# Designing a nanobody against a DUF4326 protein

The target is a DUF4326 domain-containing protein from Rothmandenesvirinae. The site is mostly helical and mixes hydrophobic side chains with polar and positively charged ones.

Target sequence: MSIIVVNKYKLVNPDREDIYIGRGSPLGNPYPIGKDGTREEVIRKYAVWLDHKIKTHDAAVCNALNNILSRHRKGQVVKLVCFCKPQACHGDIIKSVVENFNLSR

Starting nanobody: EVQLVESGGGLVQAGGSLRLSCAASGFTFSDNIMGWYRQAPGKQRVVVASIFTSGSTYYPDSVKGRFTISRDNAKNTVYLQMNSLKPEDTAVYYCAKLEGYSPDDADHWGQGTQVTVSS

Predicted complex (target, then binder):
Amino acid sequence: MSIIVVNKYKLVNPDREDIYIGRGSPLGNPYPIGKDGTREEVIRKYAVWLDHKIKTHDAAVCNALNNILSRHRKGQVVKLVCFCKPQACHGDIIKSVVENFNLSR
Amino acid sequence: EVQLVESGGGLVQAGGSLRLSCAASGFTFSDNIMGWYRQAPGKQRVVVASIFTSGSTYYPDSVKGRFTISRDNAKNTVYLQMNSLKPEDTAVYYCAKLEGYSPDDADHWGQGTQVTVSS
Repeated sequence: MSIIVVNKYKLVNPDREDIYIGRGSPLGNPYPIGKDGTREEVIRKYAVWLDHKIKTHDAAVCNALNNILSRHRKGQVVKLVCFCKPQACHGDIIKSVVENFNLSR
Repeated sequence: EVQLVESGGGLVQAGGSLRLSCAASGFTFSDNIMGWYRQAPGKQRVVVASIFTSGSTYYPDSVKGRFTISRDNAKNTVYLQMNSLKPEDTAVYYCAKLEGYSPDDADHWGQGTQVTVSS
């Protein structure tokens, strides 16, 4: 248990290293619910958007993901702070992407 | 132990072509993002191509359309096809596996292979 997505208003023991993933951050979801679809549809759009940012080596997105990856590799608990949980959100995509980076089998 | 061995460099006239190869060992090649980098005298090492496990590729604008990265997972080998070479492409070329989401996260390098493009 290393990467967790938490709602800002339910955050216990806030840490200066907690990572805000909402709007205005490098990992924020650019697709608003309503205009860009249902919650499920915008999360799907986010997954495609994030994959594109990774595959174009986008500096802001990749640096943010590297911070998460580095801490994850050190066994630290990484809190990704949103306003959406317990509902599904783009933070679930970020967690899955980092957890699956270069897994050897 | 990760080992990366570059080959295929040489002297070529401007407008010419070269194909670089990189033999990889010591890791699960097919699960790793691979890159080609170059370092000109007095400059920092910079990425010139990346290839993802899906086969998707990345190129900076300086080489896009002229360079093509490819991989052969059966041979644990990554290639760089360089066409329309310019004197500014003169550098030592290195392959690497990426350790993170940024090209700056590569930390295992071979000796490199010299590419010299004359006018």

Numbering runs sequentially along each chain and follows no antibody scheme. All structures and binding changes here are computational predictions, not experimental observations. Each variant is built on and compared with the baseline, the best design so far.

## 1. S54I

Problem: Binder S54, in CDR2, hydrogen-bonds to target K55. Is it correct to say that S54I outperforms the starting design?

Solution: No; it is predicted to underperform badly and is dropped. No reliable complex emerges. Isoleucine cannot make the side-chain hydrogen bond, and its hydrophobic bulk probably suits the neighboring lysine poorly.

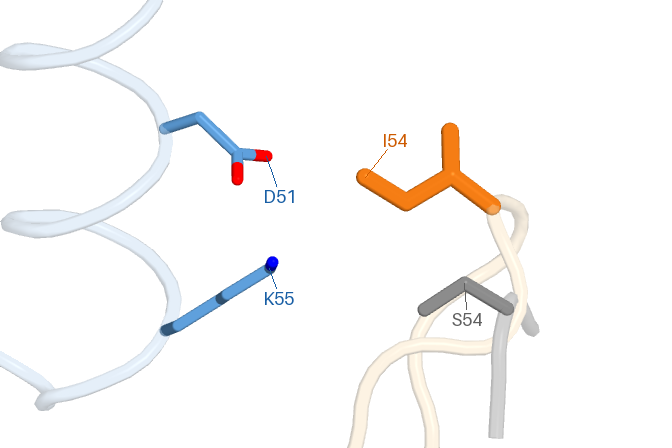
S54I near target D51 and K55, with the old side chain gray, the new one orange and target residues blue. Here and below, any dashes link polar atoms that lie close in one sampled model; some don't hold up in repeat predictions, and the text doesn't count them.

## 2. D31S

Problem: Binder D31, in CDR1, only grazes target N102, L103 and S104. What is the call on D31S: keep, cut or indifferent?

Solution: Cut; predicted binding worsens sharply. The nanobody can no longer be placed with confidence, which such faint contacts do not explain.

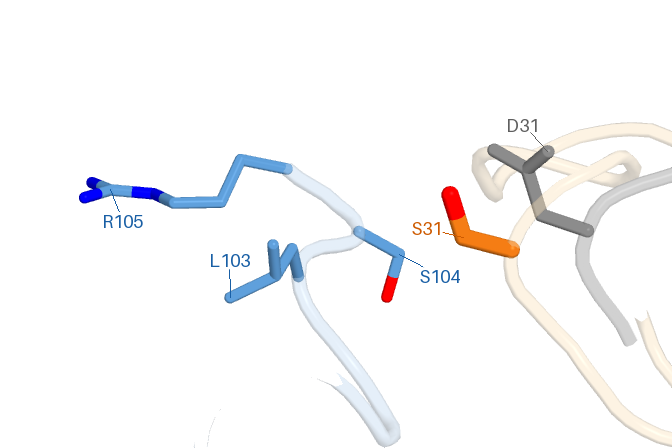
D31S beside target L103, S104 and R105.

## 3. Y101V

Problem: Binder Y101, in CDR3, nestles among target I54, C62, L65, N66, L69, V97 and F101. Its backbone hydrogen-bonds to target H57 and N66, and its hydroxyl to the backbone of target V97. What happens to binding with Y101V?

Solution: Predicted binding decreases greatly, so tyrosine stays. The variant finds no dependable pose. Valine is hydrophobic but probably too short to fill this pocket.

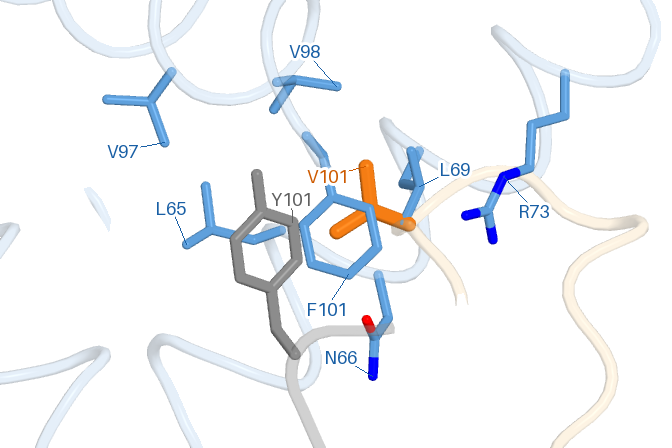
Y101V overlaid on the earlier pose, with target L65, N66, L69, V97 and F101.

## 4. I33V, Y58A and D105E

Problem: Binder I33 (CDR1) rests against target F101, binder Y58 (CDR2) lies on target T56 and H57, and binder D105 (CDR3) hydrogen-bonds to target N66. Does combining I33V, Y58A and D105E outperform the baseline?

Solution: No; the combination is predicted to bind far worse and is discarded. Its placement is uncertain. Shrinking two packing side chains may be responsible, but no mutation can be singled out.

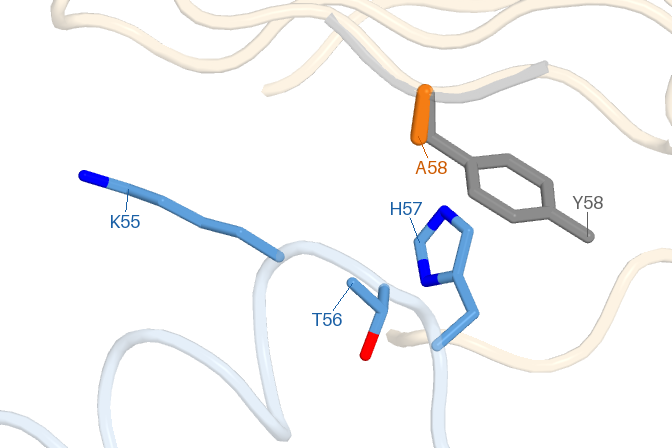
Y58A overlaid on the earlier pose, with target K55, T56 and H57.

## 5. Y101F

Problem: Binder Y101 fills the largely hydrophobic pocket, with its hydroxyl bonded to the backbone of target V97. Is Y101F a keep, a cut or indifferent?

Solution: Keep; predicted binding improves, and this becomes the baseline. Phenylalanine retains the packing and the backbone bond to target N66, adds target V98, and loses the bonds to target V97 and H57. Binder F52 and T53 also pick up contacts with target R105. The pocket seems to favor the ring without its polar hydroxyl.

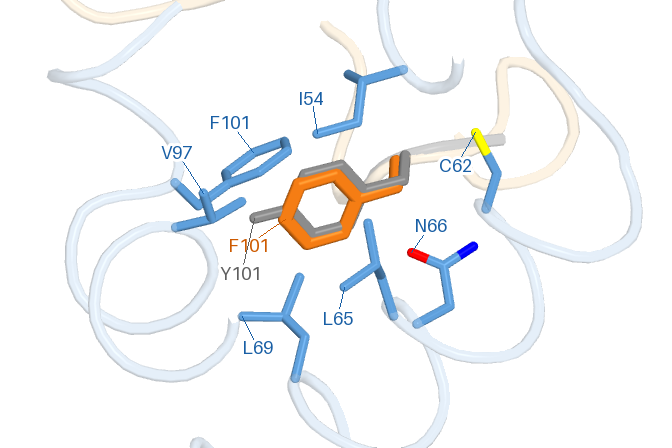
Y101F among target I54, C62, L65, N66, L69, V97 and F101.

## 6. S54D

Problem: In this baseline, binder S54 hydrogen-bonds to the backbone of target R105 through both its side chain and its backbone. What happens to binding if S54D is introduced?

Solution: Predicted binding increases greatly, and S54D is carried forward. The aspartate forms a salt bridge with target K55, while binder positions 52 to 54 release target R105. Pairing opposite charges plausibly drives the gain in this design.

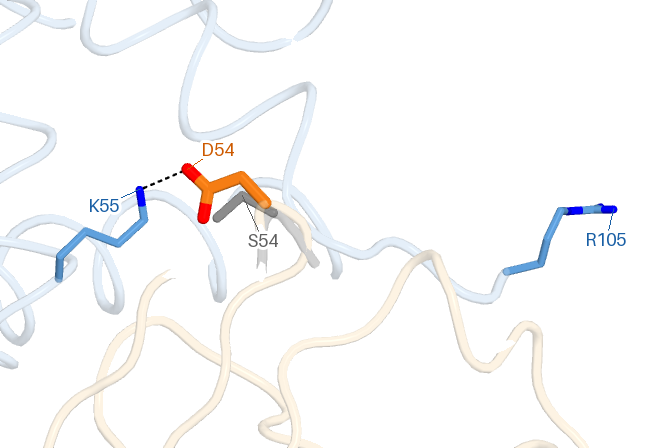
S54D with target K55 and R105.

## 7. K97L

Problem: Binder K97, at the start of CDR3, has no lasting contact with the target. Is it correct that K97L outperforms the baseline?

Solution: No; it is predicted to underperform, so lysine stays. Leucine makes no lasting contact either, so the interface offers no explanation. An effect on the loop's shape is possible.

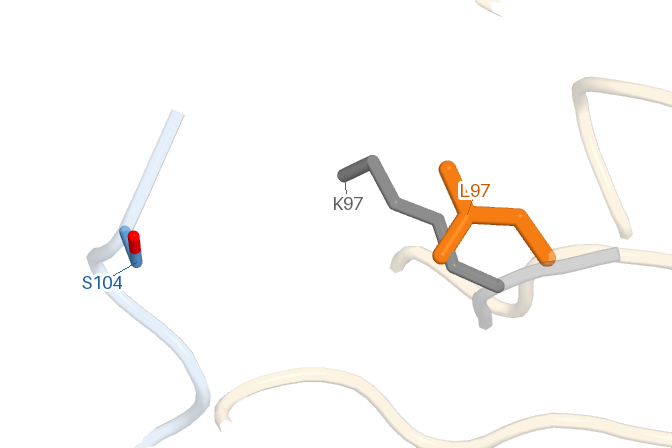
K97L with target S104.

## 8. F52L

Problem: Binder F52, in CDR2, presses against target I54, K55 and H57. What is the call on F52L: keep, cut or indifferent?

Solution: Cut; modelled binding is far worse, and no convincing complex forms. Leucine preserves hydrophobicity, which suggests that the broad, flat ring is what suits this surface.

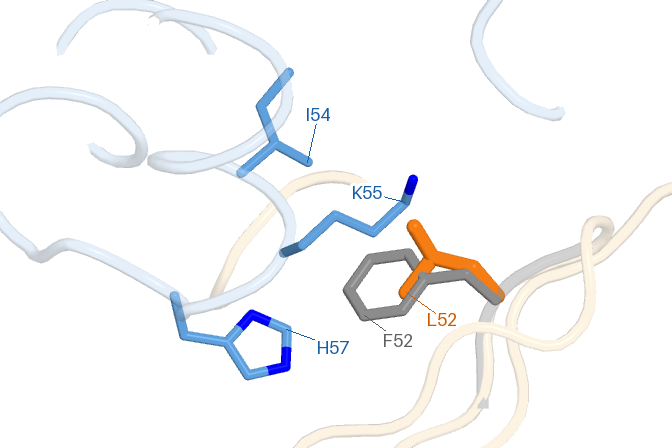
F52L overlaid on the earlier pose, with target I54, K55 and H57.

## 9. F101K

Problem: Binder F101 occupies the pocket whose lining includes target I54, L65, L69 and V97. What does F101K do to binding?

Solution: Predicted binding falls steeply, and phenylalanine is retained. The variant has no trustworthy pose. Burying a charged amine among hydrophobic side chains is likely costly, as is losing the ring.

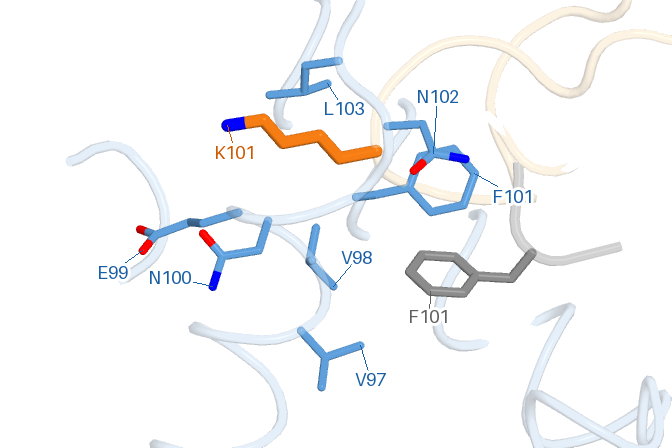
F101K overlaid on the earlier pose, with target residues V97 through L103.

## 10. E99D, S102G and D105A

Problem: In CDR3, binder E99 makes a backbone hydrogen bond to target R73. Binder S102 brushes target C62, N63 and N66, and binder D105 hydrogen-bonds to target N66. Do E99D, S102G and D105A together outperform the baseline?

Solution: Yes; predicted binding is better, and all three are carried forward. Binder D99 keeps the backbone bond and adds a salt bridge to target R73. Binder G102 skims target H57 and C62, while A105 makes no stable contact. Elsewhere, binder S56 gains a hydrogen bond to target K55, and binder S50 and F101 lose packing against target H57 and V98, respectively. The salt bridge may help, but its contribution is not isolated.

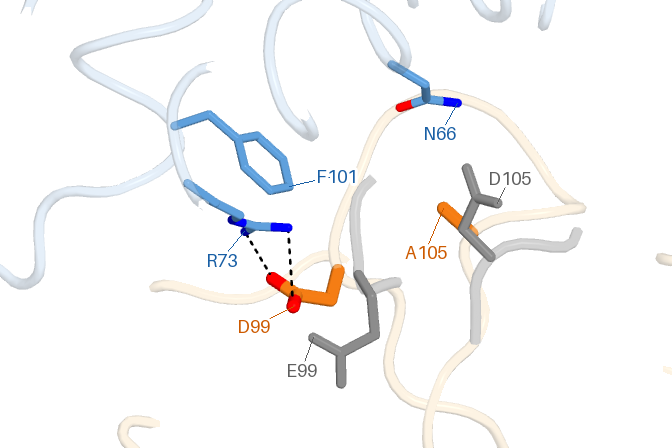
E99D and D105A with target N66, R73 and F101.

## 11. S30E, D31W and F52L

Problem: In CDR1, binder S30 has no regular partner and D31 leans on target S104. Binder F52 covers target I54, K55 and H57. What is the call on S30E, D31W and F52L together?

Solution: Cut; predicted binding worsens greatly. Binder E30 finds no partner, W31 still meets target S104, and binder L52 retains only target K55. Binder D99 also loses its backbone bond to target R73. F52L is a likely contributor, given its result alone, though the others may add harm.

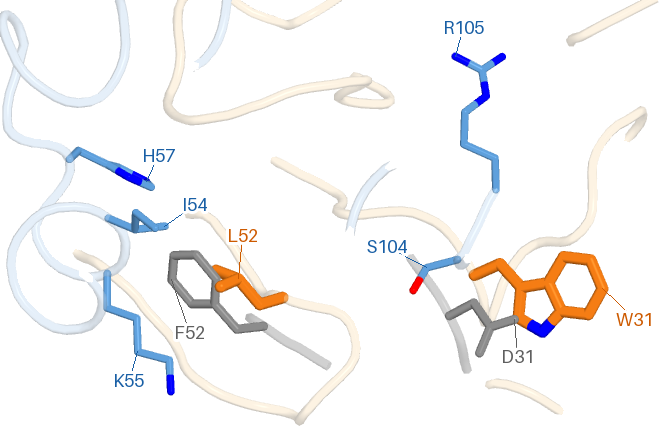
F52L and D31W with target I54, K55, H57, S104 and R105.

## 12. Y58N, D99G and F101Q

Problem: Binder Y58 lies on target T56 and H57, binder D99 pairs with target R73, and binder F101 fills the pocket. What happens with Y58N, D99G and F101Q?

Solution: Computed binding decreases sharply, and the baseline stands. No credible pose remains. Losing two aromatic rings and a salt bridge probably removes too much, though their shares cannot be separated.

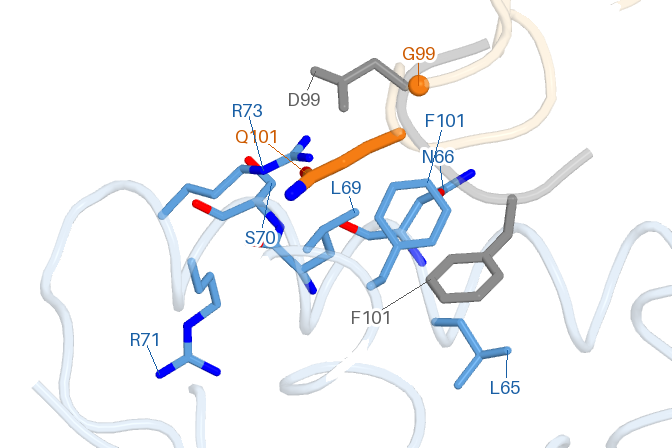
F101Q and D99G overlaid on the earlier pose, with target L65, N66, L69, R73 and F101.

## 13. D54S

Problem: Binder D54 forms a salt bridge with target K55. Is it correct that the reversion D54S outperforms the baseline?

Solution: No; predicted performance is on par, and aspartate stays. Serine scarcely reaches target K55, and hydrogen bonds from binder S56 to target K55 and from binder D99 to target R73 disappear. These losses do not explain a tie. Given variant 6, the value of aspartate may depend on the rest of the design, whose CDR3 now differs.

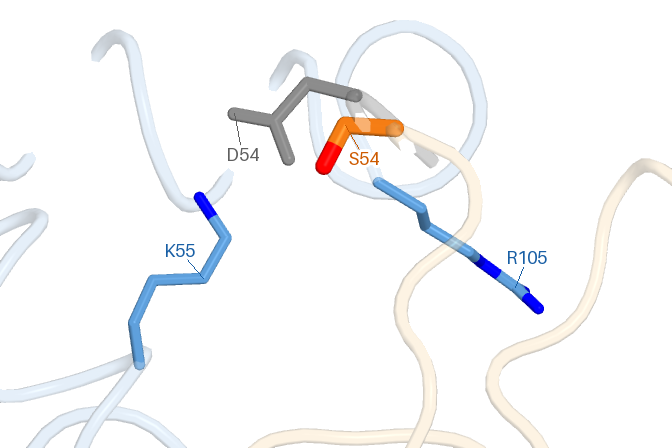
D54S with target K55 and R105.

## 14. T57D

Problem: Binder T57, in CDR2, makes only glancing contact with target K55. Is T57D a keep, a cut or indifferent?

Solution: Indifferent; predicted binding is flat, so threonine remains. The aspartate has no persistent target contact, and its charge is presumably poorly placed to pair with the lysine.

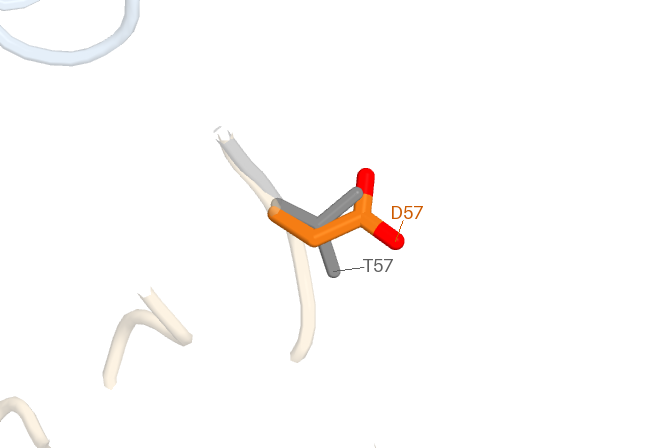
T57D, with no target residue near enough to draw.

## 15. G100E

Problem: Binder G100, in CDR3, lightly touches target N66, L69 and F101. What happens to binding with G100E?

Solution: Predicted binding decreases, and glycine stays. Glutamate settles against target N66, while binder D54 now lies near the similarly charged target D51. That repulsion, a charge beside the hydrophobic pocket or lost loop flexibility could each contribute.

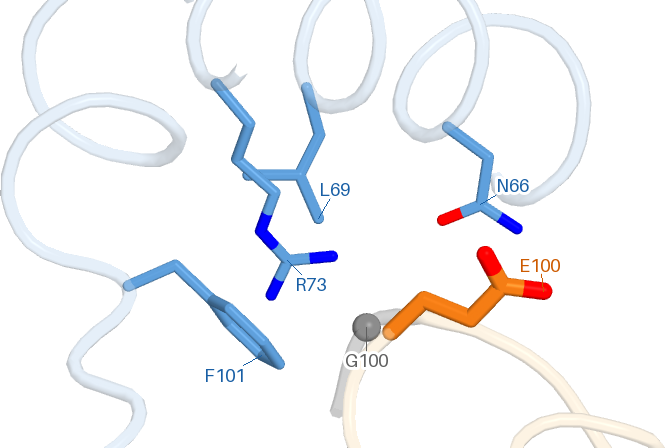
G100E with target N66, L69, R73 and F101.

## 16. Y58T

Problem: Binder Y58 rests its ring on target T56 and H57. Does Y58T outperform the baseline?

Solution: No; it is predicted to underperform by a wide margin and is dropped. Threonine still touches target H57 and hydrogen-bonds to the backbone of target K55. However, binder S50 loses its bond to target H57, and binder F52 loses target I54 and H57. The tyrosine ring probably helps hold this whole patch in place.

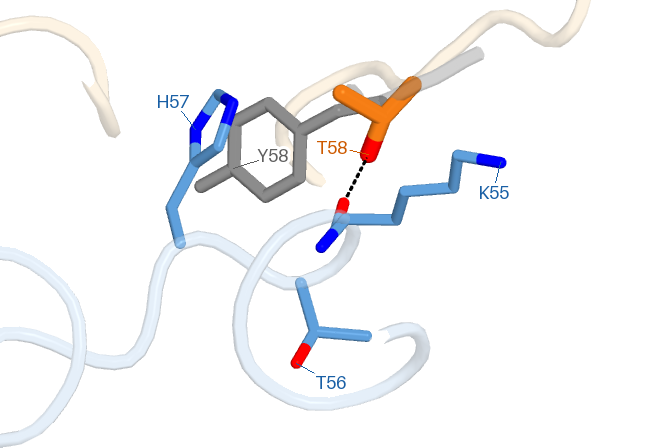
Y58T with target K55, T56 and H57.

## What does this target want from a binder?

The best design is variant 10, which carries S54D, E99D, Y101F, S102G and D105A. It has a confidently modelled interface and is predicted to bind far better than the starting nanobody.

Final sequence: EVQLVESGGGLVQAGGSLRLSCAASGFTFSDNIMGWYRQAPGKQRVVVASIFTDGSTYYPDSVKGRFTISRDNAKNTVYLQMNSLKPEDTAVYYCAKLDGFGPDAADHWGQGTQVTVSS

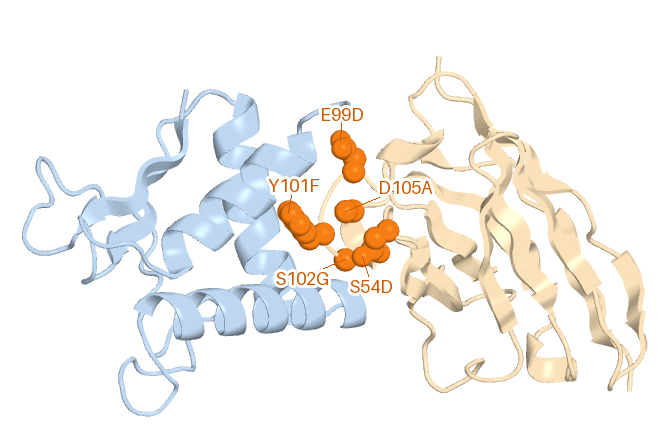
The final complex, with the target pale blue, the binder pale orange and side chains that differ from the start as orange spheres.

The predictions favor three aromatic anchors on the binder. Position 101 fills the hydrophobic pocket, where phenylalanine beats tyrosine and both valine and lysine fare badly. Binder F52 and Y58 cover target I54 through H57, alongside a hydrogen bond from binder S50.

Around these anchors, the favored design pairs binder D54 with target K55 and binder D99 with target R73. Position 54 appears to need a small polar or acidic side chain, since serine matches aspartate in the final setting. Support for D99 comes only from combined mutations.

The predictions argue against shrinking the aromatic anchors, adding charge at binder positions 100 or 101, or placing a bulky hydrophobic residue at 54. They also favor retaining binder D31 and K97, which shows that a residue with little target contact is not necessarily free to change.